The target is the Lipo-like protein from Erythrobacteraceae.

Target sequence: MHRSYSAMLLAIGLAACSTSSGGGGSTAGHVTLEGTVAYRERIALVPDAVITVQIRDVSLQDAPSVTIASTEFKSEGRQVPIPFSLKYDPAKIEPRRTYSVFARIDDSGGRMLWITDTHNPLPPPGQSIALNLVSANR

Starting antibody Fv: VH: QVQLQQSGAELVRPGTSVKMSCKAAGYTFTAYAIGWIKQRPGHGLEWIGDIQPYTGIVNYNEKFKVKATLTADTSSVTAYMQLSSLTSEDSAIYYCTRGTKKGLKYWGQGTLVTVSA VL: DIVMTQSPSSLAMSVGQKVTLSCKSSQSVYDEFRKNHLLAWYQQKPGQSPKMLVYFGSNRESGVPDRFIGSGSGTDFTLTISSVQAEDLADYFCQQHLNLPYTFGAGTKLELK

This is the structural model for those sequences.
């Protein structure tokens, strides 16, 4: 009917805190903008191209824009469309301000090859963006 | 060590063409544009244009677009500039350059062109 | 085109004197992508190719003596030589590389008395 309980001596010890496997503190609260950079011309991208993508506050026409976030990476031999990820602090996004996404592709020596030339509104968190770039030579 | 070796001096007649070379070494040729600069006494330094050797895309200063033709040959690791319809105004030292994000860091030794009747 | 205006056009100085060269651009040379002024200074000694001294308006290139000091912002830039040496006899050019065509100032010729 009743089983005898074996007394199990539990060692009284401080429980070791488990190591967190979650995200780092430096990325807490940040949003990731995912997207692509591309151009319509049928021109191969140089293997060592440098892609820069930025979110800028462009609300003030008579003042310099303010960079909210920036990323820079190499093409590593890829051709367009090339994906990017750009983390930004959502606290820097104010409802009544205008934000645009800018991108540029350079060669290794900083010679501009492709650049955005139109307004590309920052999408809501969780939405991606496809950036169309135009030749710097035009 | 980056090196840009230019072809030797040219003595040419008006109305002819000249083609000079800029042989590159010590870096990945296709990764950087090669620029060309004209230097004439009393006229300072003038940027003629540049070429991206991988794509072949050229950007000309509009002032030189008819005068100069920029090409590159990746197999010989050499950039070229041809000047056409030469006049005395084309007598100058011509430099090739390789840019960096910082500016025009590397310069060839220059090619002297003398246009004389 | 961005016009680069240098002054003075020439200057005669004694060894040890401080020299200040001016370079003014007709519009901003600030690159929003790099957050830097794309303004370089070059030295050209007689019979030689130009050599970069300063980049981004104020950064000294490797191997350039500490007496060469670039400064400025907006459209106004200076190159200061804090104590001129005999080997500083040269032409000095500023250059913008923000917009095509890239453009140079007319230069300043530094002569020693």
């Amino acid at each position: 009917m009743h089983r005898s309980y074996s007394a199990m001596l539990l060692a009284i010890g401080l429980a070791a805190c488990s190591t967190s496997s979650g995200g780092g503190g430096s990325t807490a609260g940040h949003v990731t903008l995912e997207g692509t950079v591309a151009y319509r011309e049928r021109i191969a991208l140089v293997p060592d191209a440098v892609i820069t993508v930025q979110i800028r506050d462009v609300s003030l026409q008579d003042a310099p824009s303010v960079t909210i976030a920036s990323t820079e990476f190499k093409s590593e031999g890829r051709q367009v469309p090339i994906p990017f990820s750009l983390k930004y602090d959502p606290a820097k996004i104010e409802p009544r301000r205008t934000y645009s996404v800018f991108a540029r592709i350079d060669d290794s020596g900083g010679r501009m090859l492709w650049i955005t030339d139109t307004h590309n509104p920052l999408p809501p968190p969780g939405q991606s963006i496809a950036l169309n770039l135009v030749s710097a030579n035009r | 060590q980056v090196q840009l070796q230019q072809s030797g001096a040219e003595l040419v007649r008006p109305g002819t063409s000249v083609k000079m070379s800029c042989k590159a070494a010590g870096y990945t040729f296709t990764a950087y544009a090669i620029g060309w600069i004209k230097q004439r006494p009393g006229h300072g330094l003038e940027w003629i244009g540049d070429i991206q050797p991988y794509t072949g895309i050229v950007n000309y200063n509009e002032k030189f677009k008819v005068k100069a033709t920029l090409t590159a040959d990746t197999s010989s690791v050499t950039a070229y500039m041809q000047l056409s319809s030469l006049t005395s105004e084309d007598s100058a030292i011509y430099y090739c350059t390789r840019g960096t994000k910082k500016g025009l860091k590397y310069w060839g030794q220059g090619t002297l062109v003398t246009v004389s009747a | 085109d961005i016009v680069m205006t240098q002054s003075p056009s020439s200057l005669a100085m004694s060894v040890g004197q401080k020299v200040t060269l001016s370079c003014k651009s007709s519009q901003s040379v600030y690159d929003e992508f790099r957050k830097n002024h794309l303004l370089a200074w070059y030295q050209q000694k007689p019979g030689q190719s130009p050599k970069m001294l300063v980049y981004f308006g104020s950064n000294r290139e490797s191997g350039v003596p500490d007496r060469f000091i670039g400064s400025g912002s907006g459209t106004d830039f200076t190159l200061t030589i804090s104590s001129v040496q005999a080997e500083d006899l040269a032409d000095y050019f500023c250059q913008q590389h923000l917009n095509l065509p890239y453009t140079f100032g007319a230069g300043t010729k530094l002569e020693l008395k």

Every structure, gain and loss described here is estimated by computation rather than measured.

## Candidate 1

The first candidate makes two substitutions, H:Y54V and L:F33L, in the starting design, its parent. (H: and L: mark the heavy and light chains, each numbered sequentially; target residues have no prefix.) H:Y54 rests on L45, V46 and P47. L:F33 nestles among T52, Q54, R56, F102, A103, R104 and I115, and its backbone hydrogen-bonds to Q54.

Predicted affinity is much lower, and no reliable pose emerges. The smaller side chains probably cannot cover the same surface as the rings, though either substitution could be responsible.

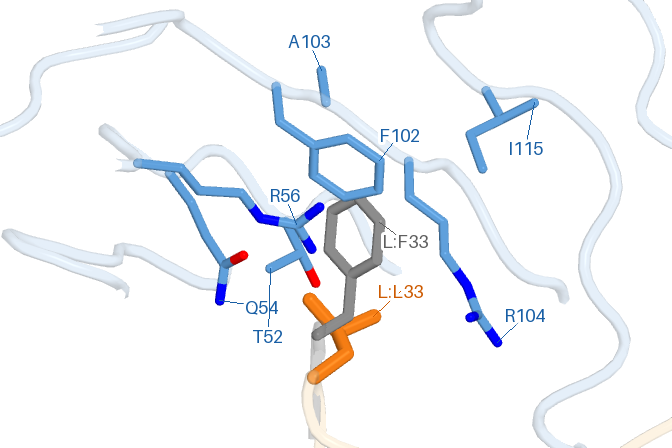
L:F33L, with the old side chain gray, the new one orange and target residues, including Q54, F102 and R104, blue. In every panel, a dashed line is a polar contact in that particular model; a bond that most other predictions lack is treated as absent in the text.

## Candidate 2

H:Y54F removes the hydroxyl from the ring lying on L45, V46 and P47, while L:D31N neutralizes an aspartate paired with R104.

The candidate ranks worse. H:F54 keeps the ring's contacts and adds A44, but L:N31 only grazes R104, and L:L100 leaves R111. The lost salt bridge is the likelier cause.

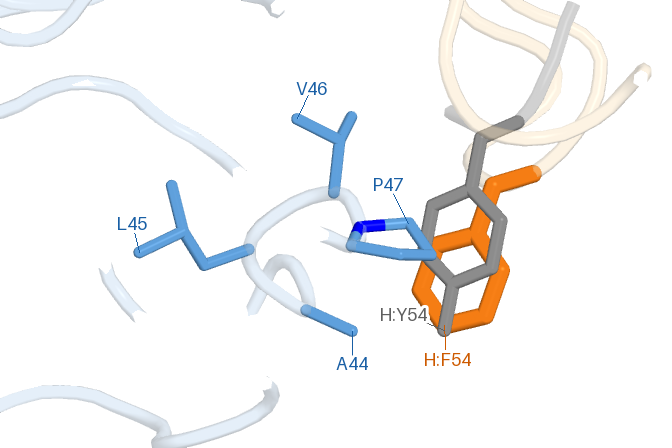
H:Y54F beside target A44, L45, V46 and P47.

## Candidate 3

H:A31K comes with H:V58A. H:A31 touches D48 and shares a backbone hydrogen bond with S108, whereas H:V58 has no consistent target contact.

The pair is predicted to improve binding and becomes part of the parent. H:K31 keeps both contacts and adds a salt bridge to D48, while L:K35 settles against T67. Since H:A58 also makes no lasting contact, the new charge pair is the plausible source of the gain, although it is not tested alone.

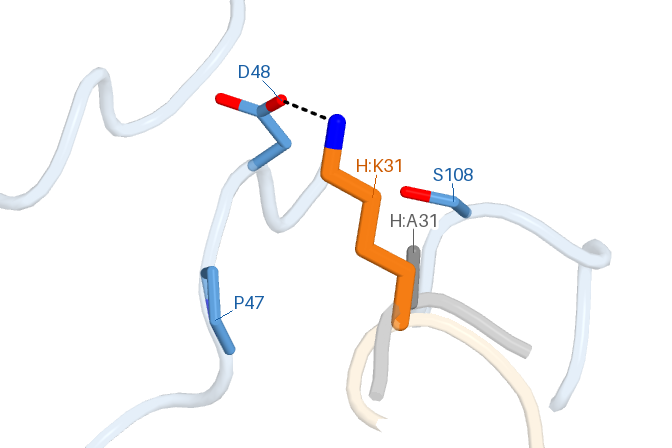
H:A31K with target P47, D48 and S108.

## Candidate 4

H:D50I and L:R34L replace charges with hydrocarbon. H:D50 forms a salt bridge with R111. L:R34 sits near the like-charged R104, pairs with D106 and hydrogen-bonds to the G110 backbone.

The modelled interface deteriorates sharply, leaving no dependable pose. Any relief of repulsion from R104 appears outweighed by removing the partners of R111 and D106.

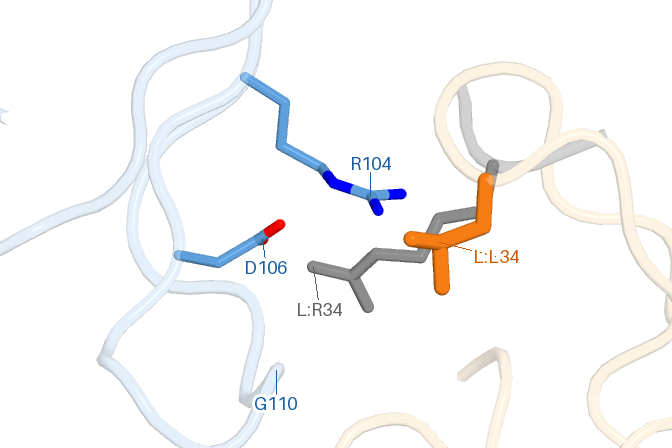
L:R34L overlaid on the parent's pose, near target R104, D106 and G110.

## Candidate 5

H:I57E puts a charge where isoleucine contacts I43, and L:L98Y enlarges a residue that just brushes M112.

These substitutions are predicted to destabilize the complex greatly. H:E57 hardly reaches I43, and L:Y98 still only brushes M112. L:R34 gains a salt bridge to E72, but heavy-chain backbone bonds to D107 and S108 disappear. A carboxylate is probably a poor neighbour for the nonpolar I43.

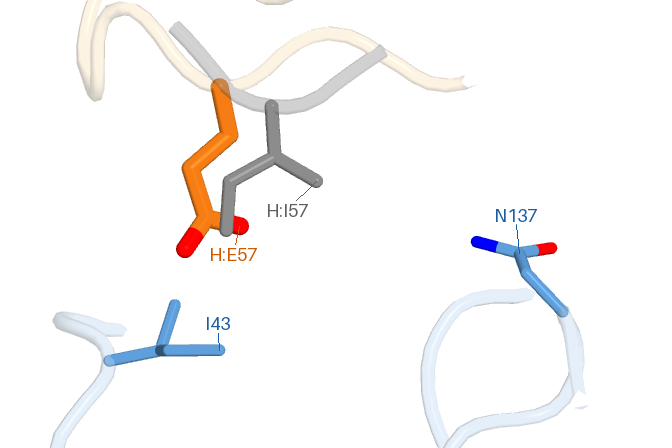
H:I57E near target I43 and N137.

## Candidate 6

H:T55L and H:I57L place leucine at two CDR-H2 positions that both lean on I43.

The result ranks far worse. H:L57 still meets I43, but H:L55 shifts to V46 and H:Y54 loses L45. Both original residues branch close to the backbone and leucine does not, so shape may matter here as well as hydrophobicity.

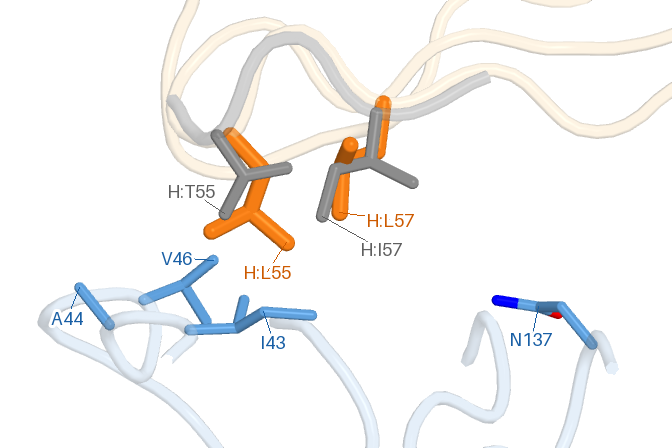
H:T55L and H:I57L with target I43, A44, V46 and N137.

## Candidate 7

H:Y54L and L:Y102N remove two rings, the first covering L45, V46 and P47, the second scarcely meeting R111.

Predicted affinity is lower. H:L54 retains only V46, L:N102 has no stable contact, and H:N59 loses N137. New heavy-chain contacts with R111 do not compensate, perhaps because leucine covers less of the target's hydrophobic loop.

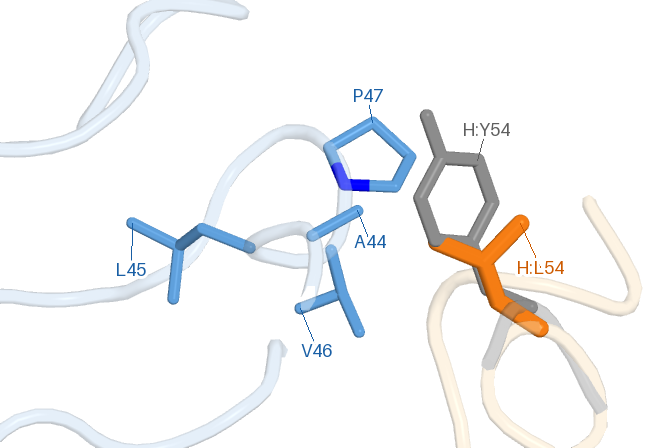
H:Y54L beside target A44, L45, V46 and P47.

## Candidate 8

Serine enters twice, through H:D50S and H:T100S. H:D50 is the salt-bridge partner of R111, and H:T100 lightly touches G109.

The pair is predicted to impair binding severely, and the antibody cannot be placed with confidence. Together with candidate 4, this suggests that R111 needs an acidic partner, though neither changes H:D50 alone.

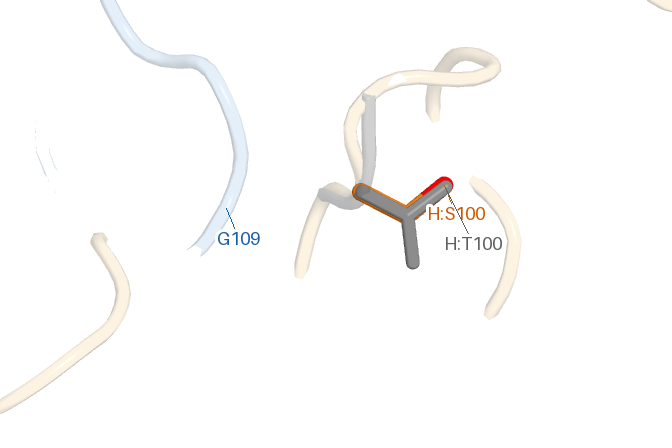
H:T100S overlaid on the parent's pose, beside target G109.

## Candidate 9

H:T55A trims a side chain resting on I43, and L:Y102Q replaces the tyrosine that skims R111.

This candidate ranks far below the parent. H:A55 makes only marginal contact with I43, and L:Q102 makes none consistently. H:Q52 moves from V46 to R111, and H:K101 loses its salt bridge to E72. Threonine may help seat CDR-H2, or the tyrosine may support neighbouring loops.

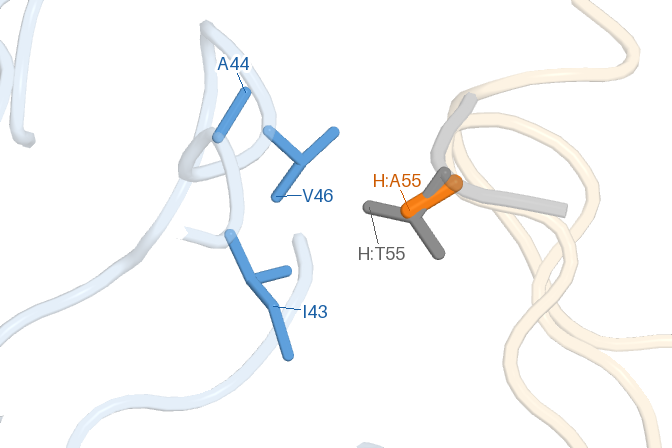
H:T55A with target I43, A44 and V46.

## Candidate 10

H:Y54D puts an acid in place of the ring on L45, V46 and P47. L:E32W replaces a glutamate that lies against R56 and bonds to Q54 through its backbone.

Predicted affinity is far lower, with no trustworthy pose to inspect. Burying a charge against nonpolar residues is generally costly, and tryptophan may also crowd the site near R56.

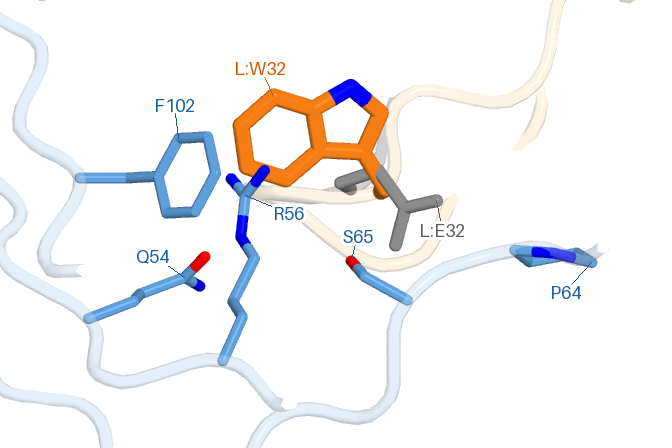
L:E32W overlaid on the parent's pose, near target Q54, R56 and S65.

## Candidate 11

H:Y32F and L:E32D are both conservative. H:Y32 lies over S108 and G109, while L:E32 engages Q54 and R56.

The modelled interface deteriorates. H:F32 preserves the ring's contacts, but L:D32 merely skims Q54, R56, S65 and T67, and L:R34 loses its hydrogen bond to G110. Aspartate keeps the charge yet seems too short for this site.

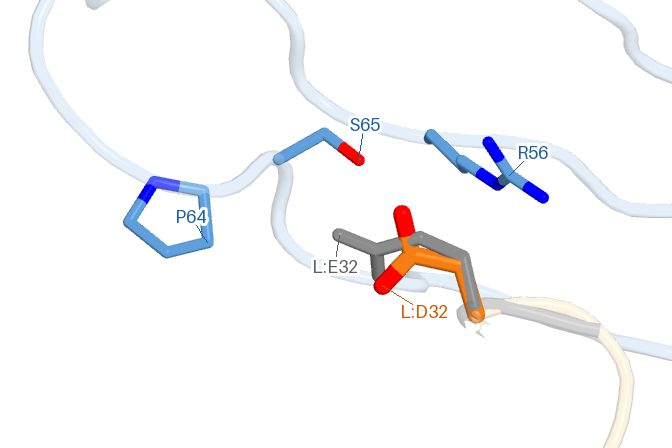
L:E32D with target R56, P64 and S65.

## Candidate 12

H:A33G and H:Y54G strip away two side chains. H:A33 bonds to D107 through its backbone, and H:Y54 spans L45, V46 and P47.

A large destabilization is predicted. H:G33 keeps its bond, which needs no side chain, but H:G54 is left with a faint touch on V46. The H:Q52 contact with V46 and the H:K101 bridge to E72 also go. Lost packing and looser loops are both plausible causes.

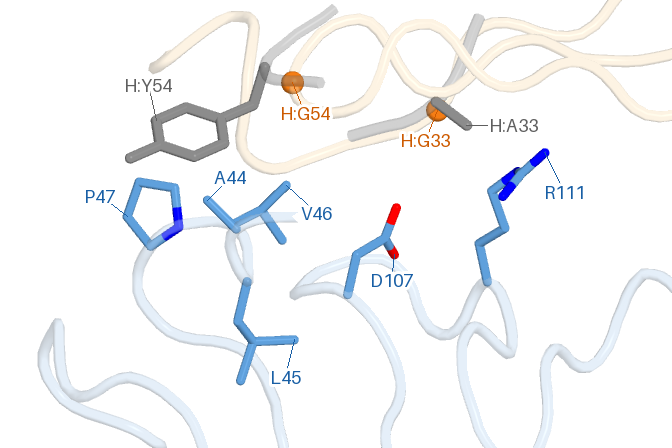
H:Y54G and H:A33G with target L45, V46, P47 and D107.

## Candidate 13

H:Q52K and H:Y54D introduce opposite charges into CDR-H2. Both original residues contact V46, and the tyrosine also reaches L45 and P47.

The candidate ranks much worse and yields no convincing pose. As in candidate 10, the hydrophobic patch probably offers little to repay the cost of stripping water from charged groups.

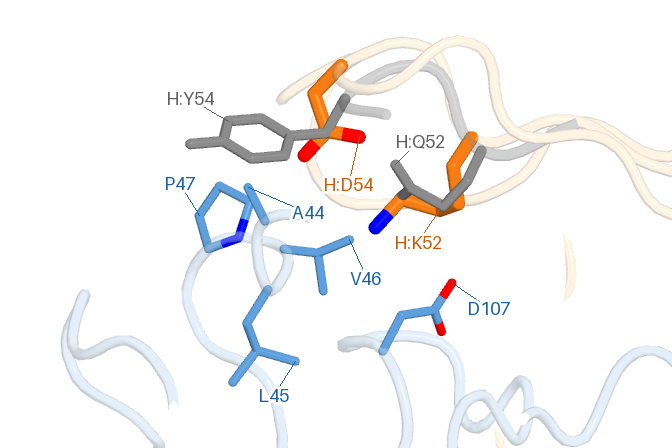
H:Y54D and H:Q52K overlaid on the parent's pose, near target V46, P47 and D107.

## Candidate 14

H:Q52L makes the glutamine touching V46 nonpolar, while H:Y54R swaps the ring on L45, V46 and P47 for a long, positive side chain.

Binding is predicted to be greatly impaired. H:L52 holds on to V46, but H:R54 keeps only P47. H:A33 loses its bond to D107, and H:T55 leaves I43. Length alone apparently cannot replace a flat ring, although H:Q52L may share the blame.

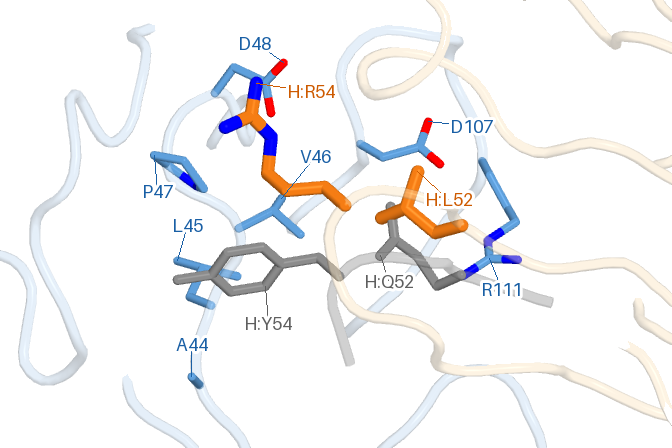
H:Y54R and H:Q52L with target L45, V46, P47 and D107.

## Candidate 15

H:N59H changes a residue lying against N137, and L:K35E reverses the charge of one resting on T67.

Predicted affinity is higher, and both substitutions are kept. H:H59 stays against N137 and hydrogen-bonds to it and to R111, while L:E35 hydrogen-bonds to T67. Further bonds link H:Q52 to D107 and L:E32 to the S65 backbone, although H:T55 loses I43. The richer polar network probably explains the gain, but the two contributions cannot be separated.

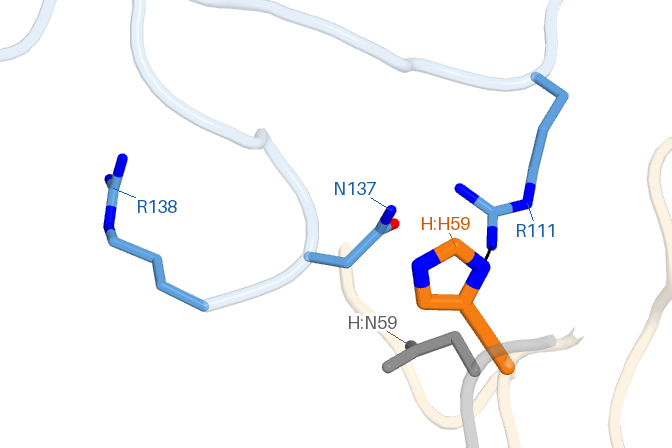
H:N59H with target R111, N137 and R138.

## The resulting design

The best design is candidate 15, which carries H:A31K, H:V58A, H:N59H and L:K35E and ranks far better than the start.

Final sequence: VH: QVQLQQSGAELVRPGTSVKMSCKAAGYTFTKYAIGWIKQRPGHGLEWIGDIQPYTGIAHYNEKFKVKATLTADTSSVTAYMQLSSLTSEDSAIYYCTRGTKKGLKYWGQGTLVTVSA VL: DIVMTQSPSSLAMSVGQKVTLSCKSSQSVYDEFRENHLLAWYQQKPGQSPKMLVYFGSNRESGVPDRFIGSGSGTDFTLTISSVQAEDLADYFCQQHLNLPYTFGAGTKLELK

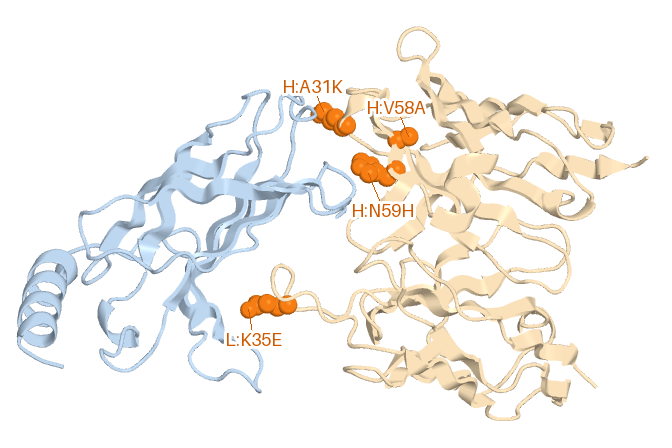
The final complex, with the target pale blue, the binder pale orange and the substituted side chains as orange spheres.

## What the predictions favor

The predictions favor two aromatic anchors: H:Y54 on the L45–P47 loop, and L:F33 on the strands around Q54 and F102. Nearby, they favor keeping the branched, nonpolar H:I57 against I43.

Around these anchors, the preferred design matches charges: H:K31 with D48, H:D50 with R111, L:D31 with R104, L:E32 with R56 and L:R34 with D106. Hydrogen-bonding side chains at H:Q52, H:H59 and L:E35 complete the network, along with heavy-chain backbone bonds to D107, S108 and G109.

Because substitutions come in pairs, lessons about single positions remain inferences. With that limit, the predictions argue against shrinking the anchors, placing charge against the I43–P47 stretch, neutralizing salt-bridge partners or shortening L:E32.